# Fitting an antibody to bacterial ElaA

Target, the bacterial protein ElaA: MWRIKSFQELTTTELYTYLQLRVNVFIVEQSCPYPELDGYDMDSYHFSYIENDELLAYARVLPSGVKYNCVSIGRVIVDKKSRGRGLAKQLMEQAISFIHEQWPIADIQLQAQAHLKHFYGSFGFEAISDEYDEDGIPHVDMLKKAVNL

Starting antibody Fv: VH: EVQLQESGPSLVKPSQTLSLTCSVTGDSITNFVWSWIRKFPGNKLEYMGYIGLSGRTAYHPSLKSRISITRDTSKNQHYLQLSSVTTEDTATYYCANLASGYWGEGTLVTVSA VL: DIVLTQSPATLSVTPGDSVSLSCRASQSKRSHVHWYQQKSHESPRLLIKYPKVLASGIPSRFSGSGSGTDFTLSINSVETEDFGMYFCQQFYGGIRTFGGGTKLEIK

The two are predicted to dock like this:
């Protein structure tokens, strides 16, 4: 079951569950201490896939003007036991569809680990930077331009 | 089409609070981030802060103790208050939707005794 | 605070000239520079999104380039309607900074 909720629509239990998954993945699994709760969650939309009361996939969409002058997708997670089921693709499709419906002319930016460049490329994202190291992991900034009319 | 218009007093005395209104038409203010910017004599621009979709605000650090940005979603308006003004706060004040790159017409506020 | 330094402060040109305006950031923010135009008695207008993408309705004689800390706005064959102020603006992590501006004026 896919859910899309603004911060104000989240229950405290949902919020706790989402933040717990993010901390477990981005800080604990990646051994990377940093302030993962960065203050943007309150102005964002939270995407989740829930099956049998378990959170299996998550992403955060920030509207234009919050972190970047464009829309951004970040905090992309697929639970380890659920990898290989196409949930990452579905998550990106859900996010892009929502963004297009809400903001039809919005460009979308993300910060990708470099090894995922081709995955994001399949959704129309193109690199807008050279590769750079962030916390020991190569990254690239990528942009999907809105359809011009 | 989204349109923005600033309004409020053009003259404010030192030590008082400057209060401005941004009226928005063409979309709901809850769909976008809305910013306040000012242009000083001499053509310098200063970003003052924003109000987000949720009503959360963020302010330029130099203004944080004196600035408040609020909104009334039923009137589709957002508001700037700047307390304890001095003559250095004389500027043209703009509200803006940075996502679209559109700005209001601006309103000159003079701070003078 | 991030500082954006624009040069030159004033650029005097004849219509038909091609010009370049410079913006230097005190820190690299991975190409998040935008360009605004402000003509006399008008509000600022977005010209370039990111360092290179024209905003909707902006003529193709405008272009942007640059990365890291050095960015350029170019106008190929300046028209009389192009005179006015030009500002660069950097946006990253909720922090927005404008440059001091370049005045484009008739020679």
């Amino acid at each position: 079951m896919w859910r899309i909720k603004s911060f104000q629509e989240l229950t405290t239990t949902e919020l706790y569950t989402y933040l717990q998954l993010r901390v477990n993945v981005f800080i604990v699994e990646q051994s990377c201490p940093y302030p993962e709760l960065d203050g943007y969650d309150m102005d964002s939309y939270h995407f989740s896939y829930i099956e049998n009361d378990e959170l299996l996939a998550y992403a955060r969409v920030l509207p234009s003007g919050v972190k970047y002058n464009c829309v951004s997708i970040g905090r992309v997670i697929v639970d380890k036991k659920s990898r290989g089921r196409g949930l990452a693709k579905q998550l990106m499709e859900q996010a892009i569809s929502f963004i297009h419906e809400q903001w039809p002319i919005a460009d979308i930016q993300l910060q990708a680990q470099a090894h995922l460049k081709h995955f994001y490329g399949s959704f129309g994202f193109e690199a807008i930077s050279d590769e750079y190291d962030e916390d020991g992991i190569p990254h690239v900034d990528m942009l999907k331009k809105a359809v011009n009319l | 089409e989204v349109q923005l218009q600033e309004s409020g007093p053009s003259l404010v005395k030192p030590s008082q609070t400057l209060s401005l209104t941004c009226s928005v038409t063409g979309d709901s203010i809850t769909n976008f981030v809305w910013s306040w910017i000012r242009k000083f004599p001499g053509n310098k621009l200063e970003y003052m802060g924003y109000i987000g979709l949720s009503g959360r605000t963020a302010y330029h650090p130099s203004l944080k103790s004196r600035i408040s940005i609020t909104r009334d979603t039923s009137k589709n308006q957002h508001y700037l208050q700047l307390s304890s003004v001095t003559t250095e706060d004389t500027a043209t004040y703009y509200c803006a939707n940075l996502a679209s790159g559109y700005w209001g017409e601006g309103t000159l506020v003079t701070v003078s005794a | 605070d991030i500082v954006l330094t624009q040069s030159p402060a004033t650029l005097s040109v004849t219509p038909g000239d091609s010009v370049s305006l410079s913006c230097r950031a005190s820190q690299s923010k991975r190409s998040h520079v935008h360009w605004y135009q402000q003509k006399s008695h008008e509000s600022p207008r977005l010209l370039i999104k990111y360092p290179k993408v024209l905003a909707s309705g902006i003529p193709s004689r405008f272009s942007g380039s640059g990365s890291g800390t050095d960015f350029t706005l170019s106008i190929n064959s300046v028209e009389t309607e192009d005179f006015g102020m030009y500002f660069c603006q950097q946006f990253y992590g909720g922090i927005r900074t404008f440059g001091g501006g370049t005045k484009l004026e008739i020679k």

The site centers on ElaA's Pro63–Cys70 loop. The heavy chain also meets target Met42, Asp43 and Trp103, while the light chain reaches Asp107, Gln109, Tyr132, Asp141 and Leu143. Numbering is sequential along each chain.

All structures and binding effects here are computed, not measured. Each round edits the template, the best design so far.

## The central loop and its neighbors

What does heavy-chain L53D + light-chain F91Y do?

It is predicted to diminish binding sharply, so the template stays. Heavy-chain Leu53 normally rests on target Pro63 and hydrogen-bonds through its backbone to Asp43, while light-chain Phe91 lies against target Val66–Tyr68. The variant has no reliable pose, though its new aspartate may repel Asp43.

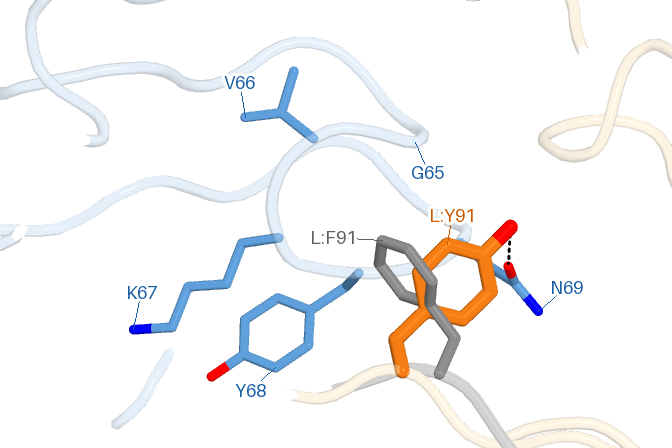
Light-chain F91Y beside target Gly65–Asn69, with the old side chain gray, the new one orange and target residues blue. In every panel, a dashed line is a polar contact in that particular model; a bond that most other predictions lack is treated as absent in the text.

How does light-chain F91H + G93D fare?

The pair is predicted to boost binding and enters the template. In CDR-L3, His91 still packs against the central loop but adds hydrogen bonds to target Lys67 and Asn69, which a phenylalanine ring cannot offer. Where Gly93 only grazes target Tyr40, Asp93 hydrogen-bonds to it and pairs backbones with Lys67. Either edit could be responsible.

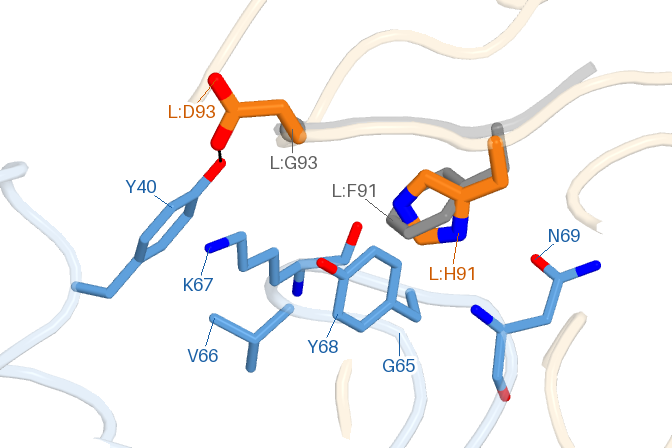
Light-chain F91H + G93D with target Tyr40 and Gly65–Asn69.

What about heavy-chain Y50H + A99R with light-chain V53A + G94S?

This variant is far less likely to bind, by the model, and is dropped. In the template, heavy-chain Tyr50 skims target Val66 and heavy-chain Ala99 touches Ser64; light-chain Val53 meets target Lys145, and light-chain Gly94 bonds to Tyr40 and Lys67. No dependable pose emerges, but arginine may crowd alanine's space.

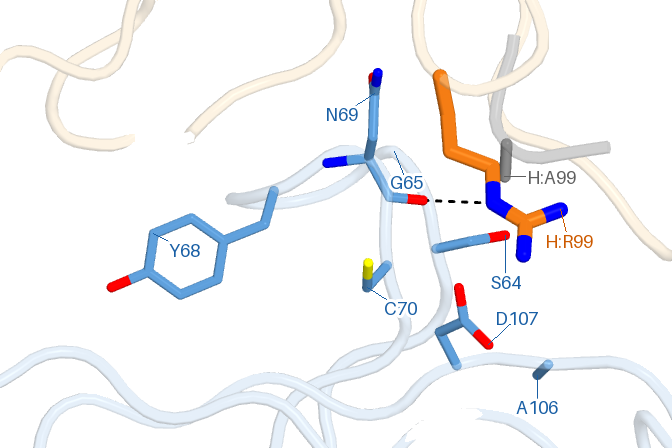
Heavy-chain A99R near target Ser64, Asn69 and Asp107.

What follows from heavy-chain V33R + L53E?

A much weaker binder is expected, and neither edit stays. Val33 covers target Gly65 and Val66, and Leu53 covers Pro63. The new contacts are uncertain, but charged groups may suit these close packing sites poorly, especially an acid near target Asp43.

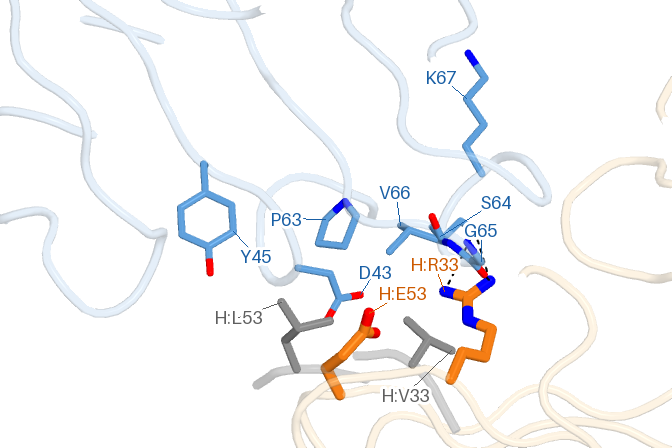
Heavy-chain V33R + L53E near target Asp43, Tyr45 and Pro63–Lys67.

And heavy-chain S54D + light-chain S56D?

Predicted binding diminishes greatly, leaving the template unchanged. Heavy-chain Ser54 hydrogen-bonds to target Asp43, whereas light-chain Ser56 hardly reaches target Asn148. Repulsion from Asp43 is plausible, although the variant cannot be placed reliably.

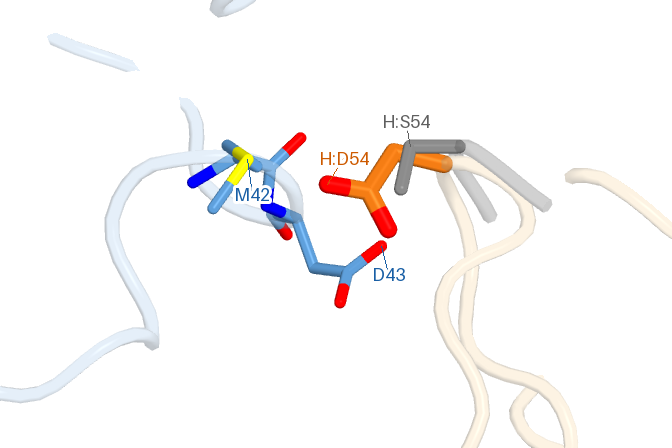
Heavy-chain S54D, laid onto the template's pose, beside target Met42 and Asp43.

## The Ile128 and Leu143 patch

How does light-chain S31F + Y50P compare?

It is expected to be a far weaker binder and is discarded. Ser31 touches target Ile128 and hydrogen-bonds to Asp141; Tyr50, in CDR-L2, spans target Cys70, Ile128 and Leu143. The new pose is unresolved, but phenylalanine lacks serine's hydroxyl and proline lacks tyrosine's broad face.

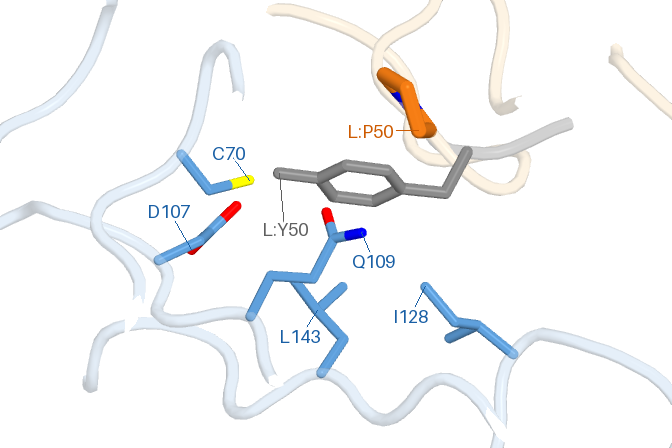
Light-chain Y50P facing target Cys70, Ile128 and Leu143.

What happens with light-chain Y50T + Q89T?

The model makes binding much less likely, so the template stands. Threonine may be too short to replace either Tyr50's packing or Gln89's hydrogen bond to target Asn69, though there is no trustworthy pose to check.

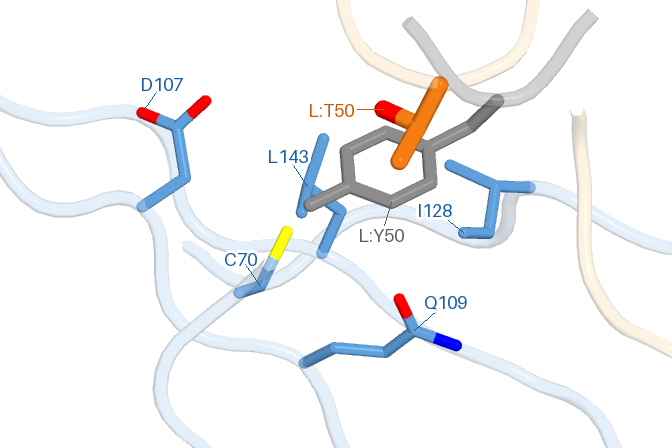
Light-chain Y50T near target Cys70, Ile128 and Leu143.

Where does light-chain Y50D + R96Y lead?

It is predicted to diminish binding and is set aside. The edits remove Tyr50's ring and the Arg96 side chain that hydrogen-bonds to target Gly65's backbone. Either loss could matter, and the replacements' contacts remain unclear.

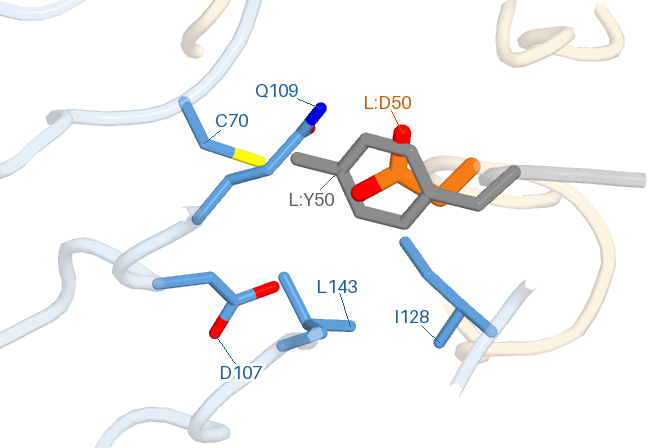
Light-chain Y50D near target Asp107, Ile128 and Leu143.

What of light-chain S31E + Y50K?

A weaker binder is expected, and the template holds. Glu31 gives up serine's contacts with target Ile128 and Asp141, merely brushing Tyr68. Lys50 keeps target Ile128 but loses Cys70 and Leu143, suggesting that a flexible chain covers this patch less well than a ring.

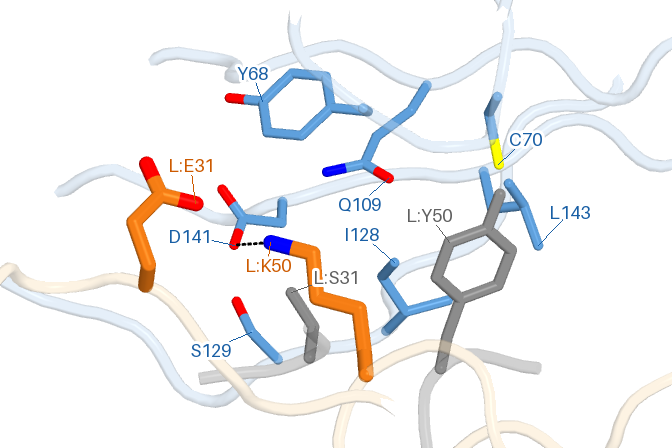
Light-chain S31E + Y50K with target Tyr68, Ile128, Asp141 and Leu143.

## The Asp43 edge and the Lys145 flank

What does heavy-chain L53K + light-chain S31N change?

Predicted binding is about the same, and the edits are not adopted. Heavy-chain Lys53 trades packing on target Pro63 for contacts with Tyr45 and a backbone hydrogen bond to Asp43. Light-chain Asn31 bonds to target Ile128's backbone instead of Asp141. Gains and losses may cancel.

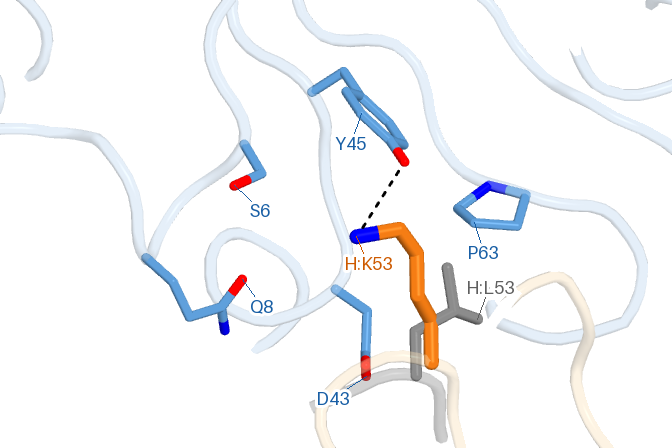
Heavy-chain L53K among target Asp43, Tyr45 and Pro63.

How about heavy-chain R56P + light-chain H34F?

This pair is predicted to diminish binding steeply and is dropped. Heavy-chain Arg56 lies on target Met42 and forms a salt bridge with Asp43; light-chain His34 hydrogen-bonds to target Asn69. Neither new side chain can supply those polar interactions, which may explain why no clear pose appears.

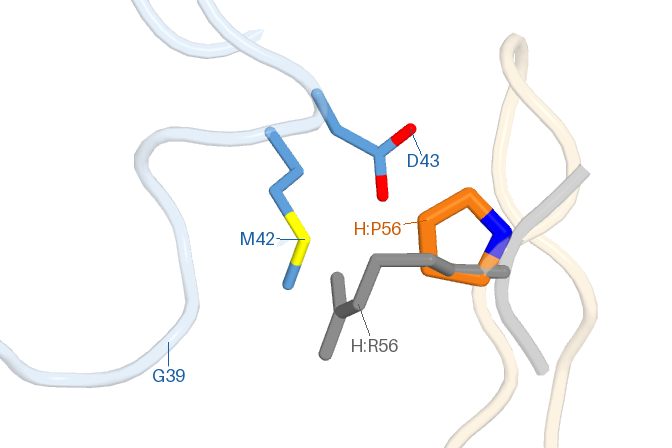
Heavy-chain R56P beside target Gly39, Met42 and Asp43.

What comes of heavy-chain L53G + R56H + A99V with light-chain D93S?

Binding is far less likely, by the model, and the template remains. The original heavy-chain residues contact target Pro63, Met42, Asp43 and Ser64, while light-chain Asp93 holds target Tyr40 and Lys67. With so much altered and no settled pose, the cause cannot be isolated.

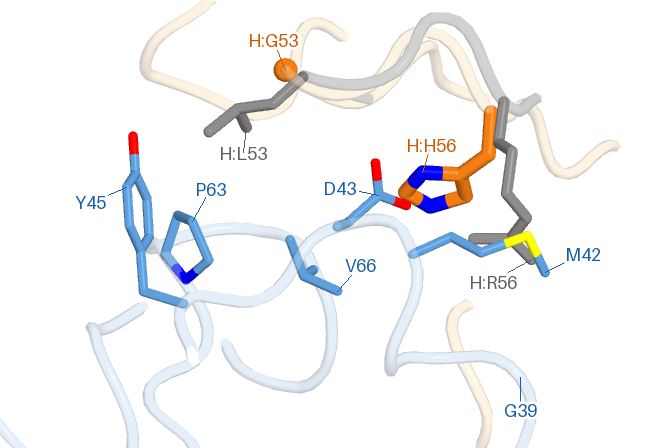
Heavy-chain L53G + R56H, laid onto the template's pose, near target Met42, Asp43 and Pro63.

And heavy-chain L98G + light-chain V53I?

This round is predicted to boost binding greatly and supplies the new template. Light-chain Ile53 keeps valine's contact with target Lys145 and also reaches Leu143. Heavy-chain Leu98, in CDR-H3, has no steady target contact, and Gly98 only skims the central loop.

Elsewhere, the heavy chain gains packing on target Pro63, Tyr45 and Gln8 while shedding some other contacts. Removing leucine might let the antibody settle differently, but the contacts do not fully explain so large a gain.

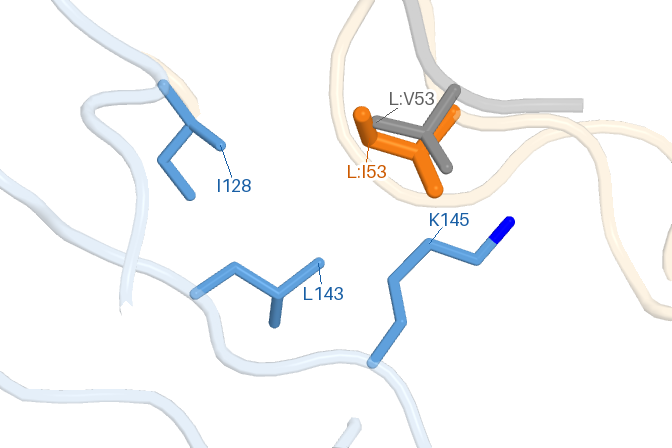
Light-chain V53I with target Ile128, Leu143 and Lys145.

## Both sides of the central loop

What is the effect of light-chain K49N + G94I?

Predicted binding diminishes, so neither edit is kept. Framework residue Lys49 forms a salt bridge with target Asp107, whereas Asn49 hydrogen-bonds to Asn69. Ile94 leans on target Tyr40 but loses glycine's backbone bonds to Tyr40 and Lys67. The new contacts apparently fail to compensate.

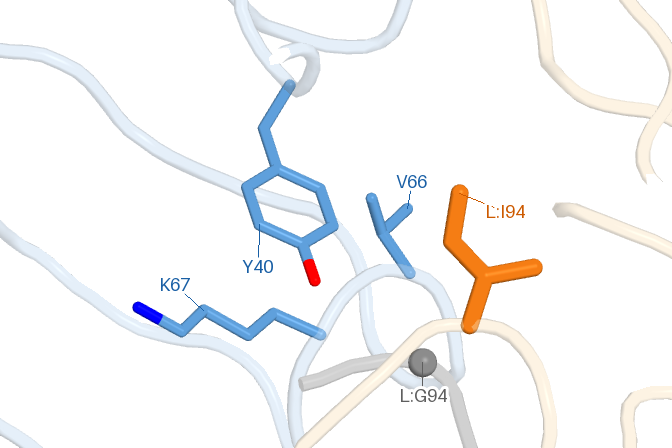
Light-chain G94I beside target Tyr40, Val66 and Lys67.

How does heavy-chain R56Y + light-chain Y50K do?

It is expected to be a much weaker binder and is discarded. In this template, heavy-chain Arg56 rests on target Met42, and light-chain Tyr50 supplements its packing with a hydrogen bond to target Gln109. Disturbing both flanks may be why the variant finds no convincing pose.

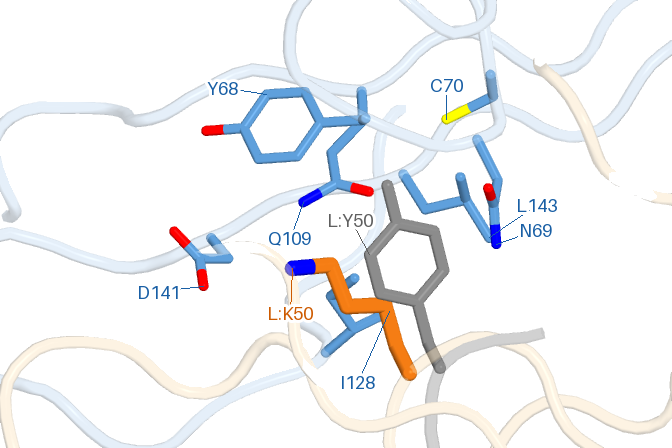
Light-chain Y50K near target Cys70, Gln109, Ile128 and Leu143.

What about heavy-chain V33W + Y50K with light-chain S31D + Y92F?

The variant is less likely to bind, by the model, and the template stays. Heavy-chain Trp33 keeps target Val66 but swaps Pro63 for Asp43, and heavy-chain Lys50 bonds to the central loop's backbone where tyrosine makes only glancing contact. Light-chain Phe92 retains target Tyr68. Light-chain Asp31 loses target Ile128 and Asp141, perhaps through charge repulsion.

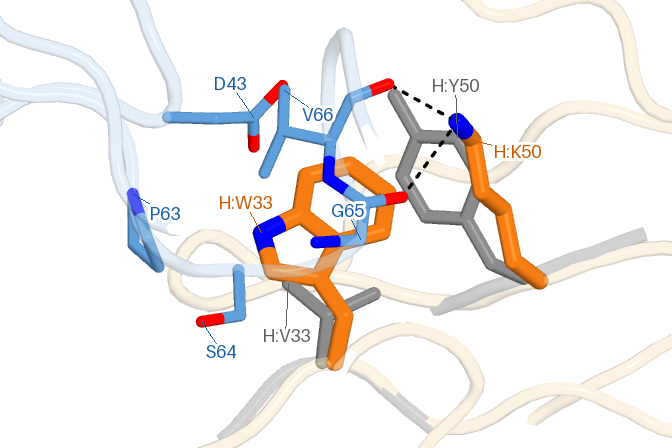
Heavy-chain V33W + Y50K with target Asp43 and Pro63–Val66.

What does heavy-chain S54G + A99S with light-chain H32N + Y92D do?

It is expected to be a stronger binder and becomes the template. Light-chain Asn32 keeps histidine's packing on target Tyr68 and adds a hydrogen bond to Gln109, while light-chain Asp92 largely releases Tyr68. Heavy-chain Gly54 loses hydrogen bonds to target Met42 and Asp43, and heavy-chain Ser99 loses the bond to Asn69.

However, heavy-chain Tyr50 now bonds to Asp43, and light-chain Gln89 to Asn69. This redistribution may help, but no single edit can be credited.

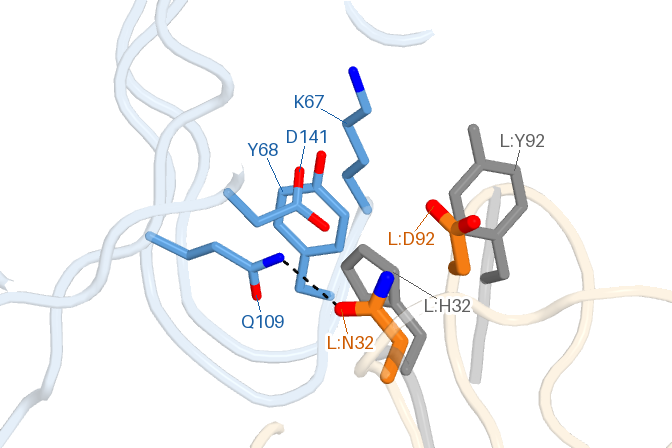
Light-chain H32N + Y92D with target Lys67, Tyr68 and Gln109.

## The whole interface

The best design is predicted to bind far more strongly than the start. It carries heavy-chain S54G + L98G + A99S and light-chain H32N + V53I + F91H + Y92D + G93D.

Its sequence: VH: EVQLQESGPSLVKPSQTLSLTCSVTGDSITNFVWSWIRKFPGNKLEYMGYIGLGGRTAYHPSLKSRISITRDTSKNQHYLQLSSVTTEDTATYYCANGSSGYWGEGTLVTVSA VL: DIVLTQSPATLSVTPGDSVSLSCRASQSKRSNVHWYQQKSHESPRLLIKYPKILASGIPSRFSGSGSGTDFTLSINSVETEDFGMYFCQQHDDGIRTFGGGTKLEIK

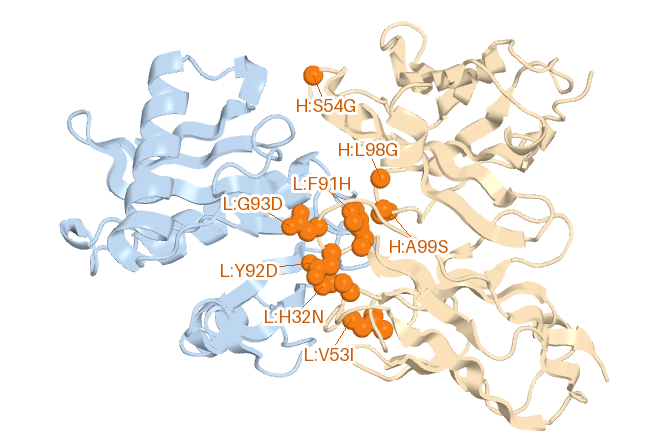
The final complex, with ElaA pale blue, the antibody pale orange and side chains that differ from the start as orange spheres.

What does ElaA want from a binder?

Around the central loop, the predictions favor hydrogen-bonding light-chain residues: His91 and Gln89 for target Asn69, Asp93 for Tyr40 and Lys67, Arg96 for Gly65, and Asn32 for Gln109. The adjoining Ile128, Leu143 and Lys145 patch suits aromatic light-chain Tyr50 and aliphatic Ile53, while heavy-chain Val33 and Leu53 cover target Pro63. The target's Asp43, Asp107 and Asp141 pair with positive heavy-chain Arg56, light-chain Lys49 and light-chain Arg30, respectively.

The predictions also favor small residues at heavy-chain 98 and 99 and glycine at light-chain 94. They disfavor replacing light-chain Tyr50 or heavy-chain Arg56, enlarging heavy-chain Val33, and placing acids at heavy-chain 53 or 54 or light-chain 31. Because every round combines edits, each of these preferences remains an inference.